# Recognition of a Mut7-C RNase domain-containing protein by a minibinder

The target was a Mut7-C RNase domain-containing protein from Methanomicrobiales.

Target sequence: MSPRSTEQSPRRFLTDRMLGTLTRYLRFMGYDTMSANSLSPGNTREDTLLLDIASKDDRILLTRDRELARRGGAQAVYIASEDVMEQVRQVAPASGSSSPGSG

Starting binder sequence: MDEFFKIFEEFLRAYLEVVKELSKLKDEKSERFIRTLKEGYEEMKEFKKQMKKNGVNKEEAKLLKEFFKEFLKNVKDFLKN

The predicted pose of the binder on its target:
Amino acid sequence: MSPRSTEQSPRRFLTDRMLGTLTRYLRFMGYDTMSANSLSPGNTREDTLLLDIASKDDRILLTRDRELARRGGAQAVYIASEDVMEQVRQVAPASGSSSPGSG
Amino acid sequence: MDEFFKIFEEFLRAYLEVVKELSKLKDEKSERFIRTLKEGYEEMKEFKKQMKKNGVNKEEAKLLKEFFKEFLKNVKDFLKN
């Protein structure tokens, strides 16, 4: 009865509506990425819906909304940069890093 | 810019070859990964269409090689586990 000690599944993502270009690139790199753009616009409870989907579907929520990221805790990553290259580096670890930079 | 699209075609060809080889694996974990890669391929084709229609964005063009390297790393990591 040994726990699996080194097994890791590829990360799966959920992106907010402001991260469309990041979504394209994550999918190109082979990451399973869902976009909030597939949801009906104007939902006043969209933030809660995104957090629920991320948790239940085991996806990391990527968002430009600092408060939404805070609500998501370990299930969310705040994407501060407007530069898509920096966004990709933050979430797609070429070096295997799991520590996104501040900022 | 004709050189850029030649490189893009090489990436598409290499990408499909990797998917073809992975498709020999039949377990559920592999099938899920392959489905994800096929979706990425379709995104890449759409990306190419948009560049031909709207013109090549130089920042996005510079990222293509980086994205292909990350794709290869993800395949390597998948096969290692």

All structures and binding effects described here were predicted by computation, and none was measured.

## Helix 2 and the target's Gly30 and Arg24

The first step, Phe33Thr, replaced a binder ring that grazed Gly30 in a target loop. The calculation disfavored it, and the starting design remained the running best. The variant could not be placed reliably on the target. So slight a contact hardly explained this, although the ring may have supported the binder's own fold.

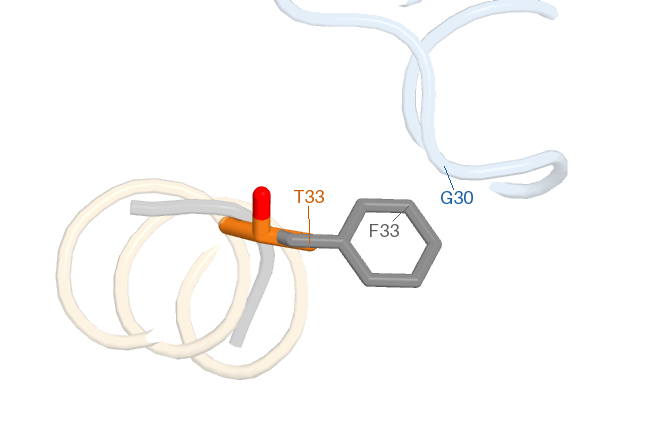
Phe33Thr overlaid on the earlier pose near target Gly30, with the old side chain gray, the new one orange and the target blue. Here and below, any dashes link polar atoms that lie close in one sampled model; only those that persist from model to model count as bonds in the text.

Gln50Glu altered a residue that only brushed the target's Arg24. Predicted binding was stronger, and the mutation was kept. Glu50 formed a salt bridge with Arg24, and this charge pairing, achieved with little change in size, was the likely benefit. The binder's Phe47 also gained contact with target Phe28, while its Tyr15 lost a hydrogen bond to that residue's backbone.

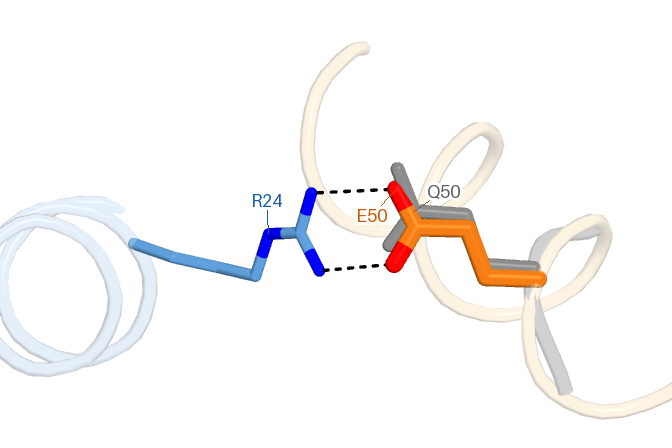
Gln50Glu beside target Arg24.

## Helix 3 and its neighbors around the target's Tyr25 and Met29

Glu70Ile removed a carboxylate that lay against the target's Met29 and Tyr31 and hydrogen-bonded to the latter. The mutation was expected to enhance affinity and joined the running best. Ile70 kept both neighbors without the hydrogen bond, and binder Phe67 gained contact with target Val88. A hydrocarbon probably suited this largely nonpolar spot better than a charge, which is costly to withdraw from water.

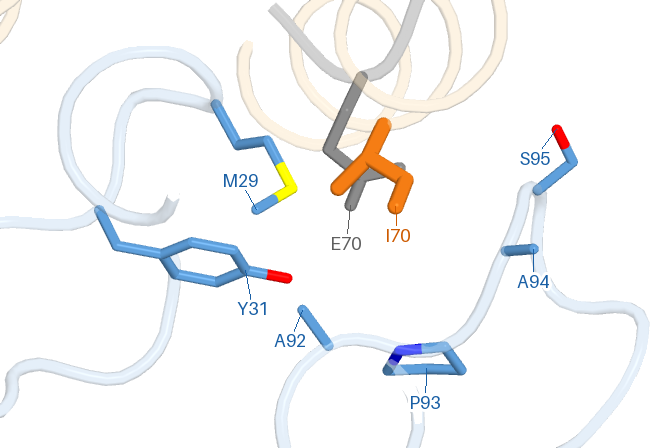
Glu70Ile with target Met29, Tyr31 and Ala92 through Ser95.

Phe33Ile/Glu43Arg/Glu60Lys spanned helices 2 and 3. Phe33 had skimmed target Pro10 and Gly30, Glu43 had touched target Phe28 and formed salt bridges with Arg24 and Arg27, and Glu60 had hydrogen-bonded to target Tyr25. Predicted binding was much weaker, so the set was dropped. No dependable complex emerged. Repulsion between Arg43 and the target arginines was a plausible cause, though this step did not isolate it.

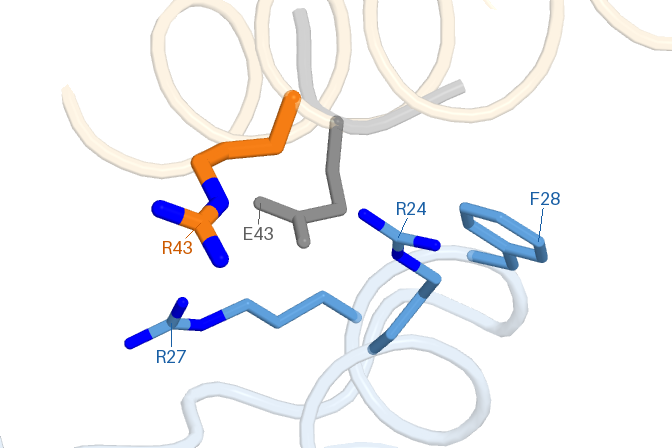
Glu43Arg overlaid on the earlier pose, with target Arg24, Arg27 and Phe28.

Glu60Met changed only the glutamate that rested on target Tyr25 and hydrogen-bonded to it. Predicted binding was essentially unchanged, and Glu60 stayed. Methionine still lay against the ring, suggesting that the hydrogen bond offered little advantage over simple packing.

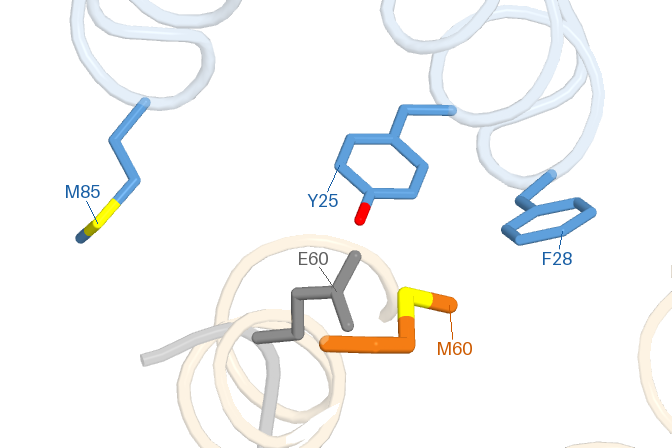
Glu60Met with target Tyr25, Phe28 and Met85.

Phe67Ser took away a ring in contact with the target's Tyr25, Met29 and Val88. The calculation favored the mutation, and it was carried forward. Ser67 touched only Met29, but binder Phe11 now reached target Phe28, binder Leu63 reached target Val84, and binder Asn74 hydrogen-bonded to target Tyr31. The binder's Glu60 lost its hydrogen bond. Despite its own contacts, the bulky ring may have kept the surrounding surfaces from settling together.

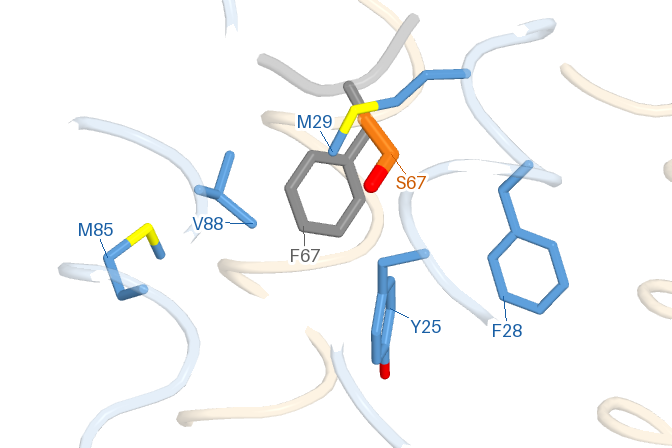
Phe67Ser among target Tyr25, Phe28, Met29, Met85 and Val88.

Next came Thr36Ala/Leu63Met/Lys80Asn. Thr36 had touched target Tyr31 and Asp32, Leu63 had nestled against target Tyr25, Val84 and Met85, and Lys80 had no lasting partner. Together the mutations were expected to enhance affinity, and all were retained. Ala36 kept only Asp32, Met63 kept the leucine's neighbors, and Asn80 stayed off the interface. Binder Ser67 gained contact with target Phe28. Flexible methionine may have fitted the hydrophobic patch better, but the credit could not be apportioned.

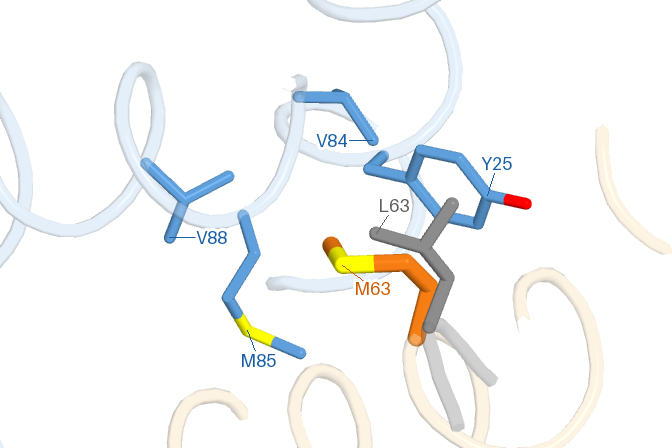
Leu63Met with target Tyr25, Val84, Met85 and Val88.

Tyr15Gln/Glu66Ile changed a helix 1 tyrosine that was then hydrogen-bonded to the backbone of target Arg27 and Phe28, and a helix 3 glutamate lying on target Met85. With stronger predicted binding, this variant became the running best. Gln15 scarcely reached Phe28, whereas Ile66 stayed against Met85. A nonpolar partner for that methionine may have outweighed the lost hydrogen bonds, although neither mutation was tested alone.

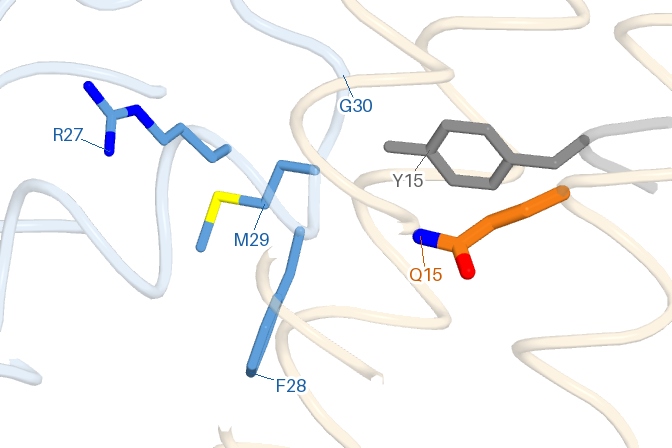
Tyr15Gln beside target Arg27 through Gly30.

## The surface facing the target's Phe28 and the adjoining loop

Gly40Glu added a side chain where helix 2 lightly met the target's Arg27 and Phe28. It was strongly disfavored by the calculation and was discarded. No convincing bound arrangement was found. Although a nearby arginine can attract glutamate, the helices probably approached too closely here to accommodate it.

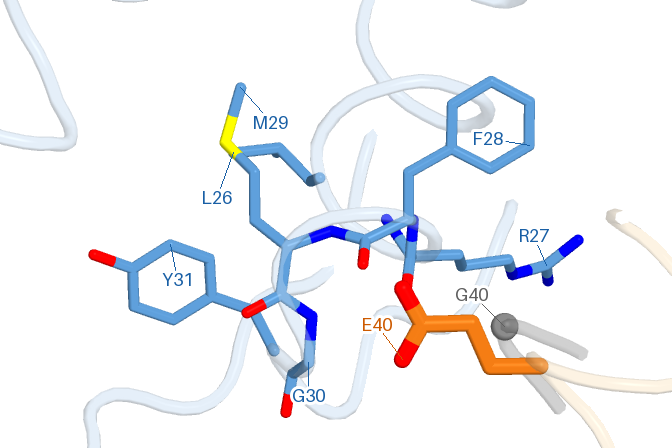
Gly40Glu overlaid on the earlier pose, with target Leu26 through Tyr31.

In Glu46Gln/Ser67Lys/Phe71Trp, the glutamate had grazed target Arg24, the serine had touched target Phe28 and Met29, and the phenylalanine had leaned on Met29. The combination was expected to reduce affinity greatly and was not kept. Its position on the target was uncertain. Crowding by larger side chains, or burial of the lysine's charge, could have been responsible. Since phenylalanine had once fitted at position 67, size there was perhaps not the whole explanation.

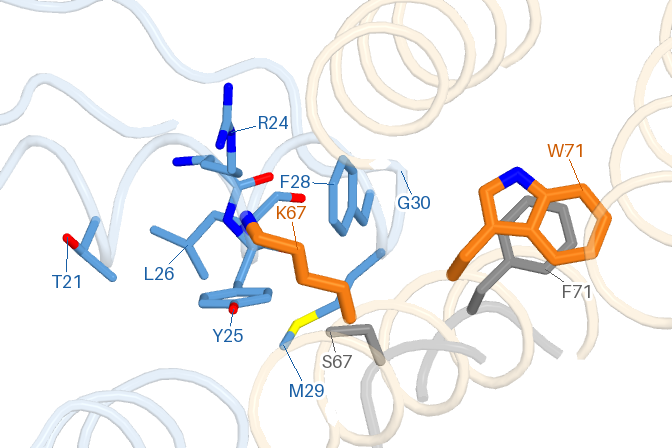
Ser67Lys and Phe71Trp overlaid on the earlier pose, with target residues including Tyr25, Phe28 and Met29.

Arg32Asp/Ala36Arg/Met44Tyr lay entirely in helix 2, where Arg32 had no persistent contact, Ala36 touched target Asp32 and Met44 touched target Phe28. Predicted binding was far weaker, leaving the running best in place. Yet Arg36 and Tyr44 kept those partners, Arg36 added a hydrogen bond to the backbone of target Gly30, and the new aspartate remained unengaged. The contacts did not explain the loss.

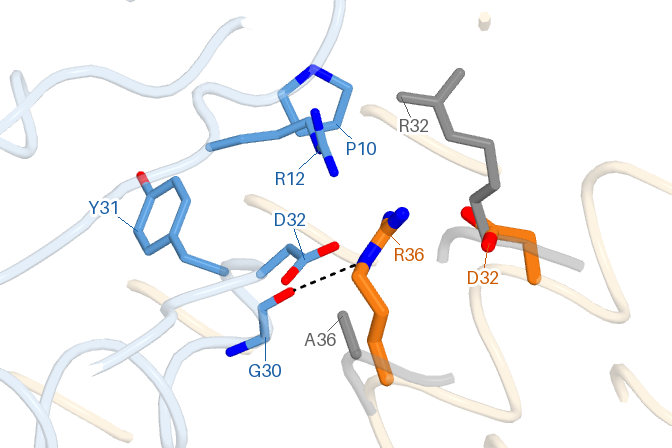
Ala36Arg and Arg32Asp with the target's Pro10, Arg12, Gly30, Tyr31 and Asp32.

Glu50Tyr/Ile66Val/Phe71Ala replaced the salt-bridge partner of target Arg24 and the residues resting on target Met85 and Met29, respectively. The calculation disfavored the set, and it was abandoned. Tyr50 found no steady partner, and binder Glu43 also lost its salt bridge to Arg24, while Val66 and Ala71 still reached their methionines. Lost charge pairing was a likely cause, possibly compounded by the smaller nonpolar surfaces.

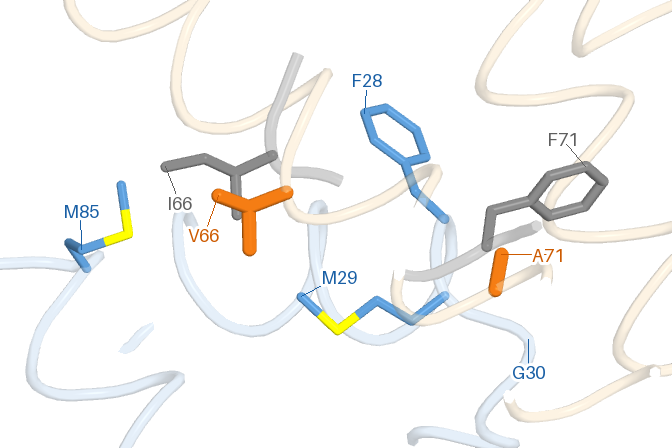
Phe71Ala and Ile66Val with target Phe28, Met29, Gly30 and Met85.

## Outlying positions and the flanks of the interface

Asp2Lys/Lys26Gly involved residues in helix 1 and a loop, neither in sustained contact with the target. The calculation was indifferent, and the pair was not adopted. Both new residues also lacked partners, consistent with the result, although binder Met63 gained contact with target Val88.

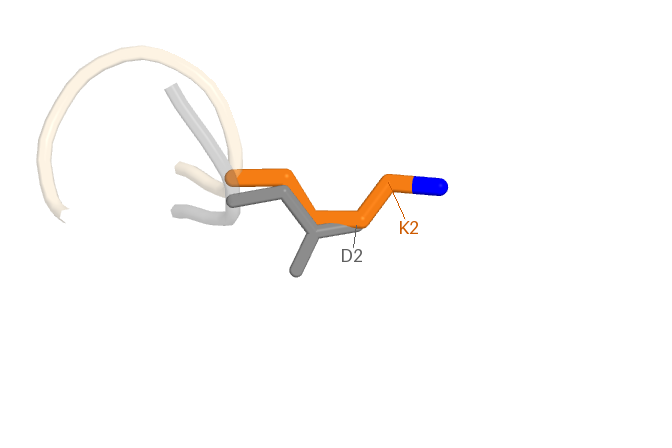
Asp2Lys, with no target residue near enough to be drawn.

Phe71Tyr added a hydroxyl to the ring lying against target Met29. Expected affinity stayed about the same, and Phe71 remained. Tyrosine made the same contact, so the hydroxyl was apparently accommodated without contributing.

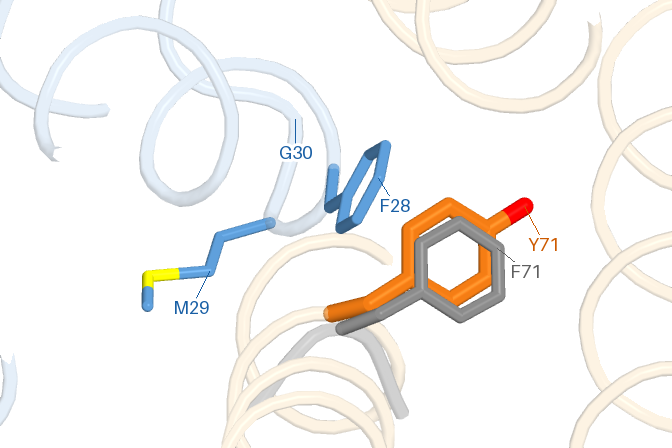
Phe71Tyr beside target Phe28, Met29 and Gly30.

Leu37Ile/Glu39Thr/Lys62Met changed a leucine that brushed target Gly30, a glutamate salt-bridged to target Arg27 and a lysine lying on target Met85. Predicted binding hardly moved, and the running best stood. Each replacement kept its neighbor, though the salt bridge vanished, and binder Phe33 gained contact with target Pro10. Either that bridge mattered little or the other changes offset its loss.

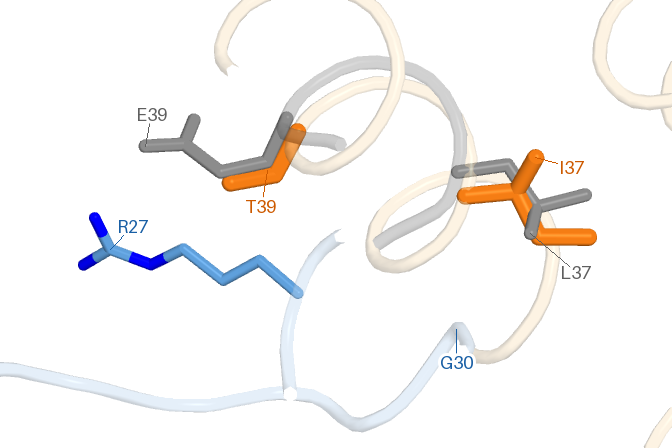
Glu39Thr and Leu37Ile with target Arg27 and Gly30.

Phe78Pro altered a helix 3 residue that by then had no stable target contact. It was expected to reduce affinity and was rejected. Pro78 grazed target Gln8, binder Lys29 hydrogen-bonded to the same residue, and binder Lys73 lost contact with target Ala94. Proline lacks the backbone hydrogen needed for helical bonding and may have distorted the end of the helix.

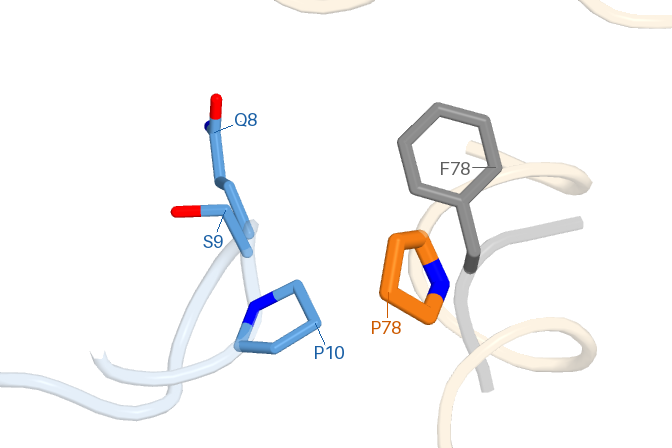
Phe78Pro near target Gln8, Ser9 and Pro10.

## The interface as a whole

The best design carried Tyr15Gln/Thr36Ala/Gln50Glu/Leu63Met/Glu66Ile/Phe67Ser/Glu70Ile/Lys80Asn. Its interface was modelled with confidence, and its predicted binding was far stronger than that of the starting design.

Final binder sequence: MDEFFKIFEEFLRAQLEVVKELSKLKDEKSERFIRALKEGYEEMKEFKKEMKKNGVNKEEAKMLKISFKIFLKNVKDFLNN

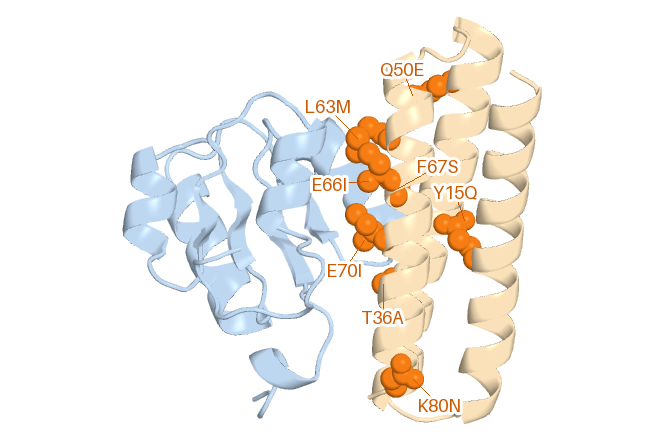
The final complex, with the target pale blue, the binder pale orange and side chains that differ from the start as orange spheres.

The predictions favored acidic side chains opposite the target's Arg24 and Arg27, supplied by binder Glu43 and Glu50, with Glu39 apparently more dispensable. Elsewhere they favored mostly nonpolar packing: binder Phe11, Met44, Phe47 and Leu64 around target Phe28, binder Met63 and Ile66 on target Met85, and binder Ile70 and an aromatic residue at 71 on target Met29. Binder Asn74 added hydrogen bonds to target Tyr31 and the Met29 backbone.

Small residues were preferred near the center, with glycine at binder position 40 and serine at 67. The predictions also favored keeping Phe33 and avoiding proline in helix 3. Less certainly, since the evidence came from combined mutations, they argued against positive charge at 43 or 67 and against giving up the carboxylate at 50.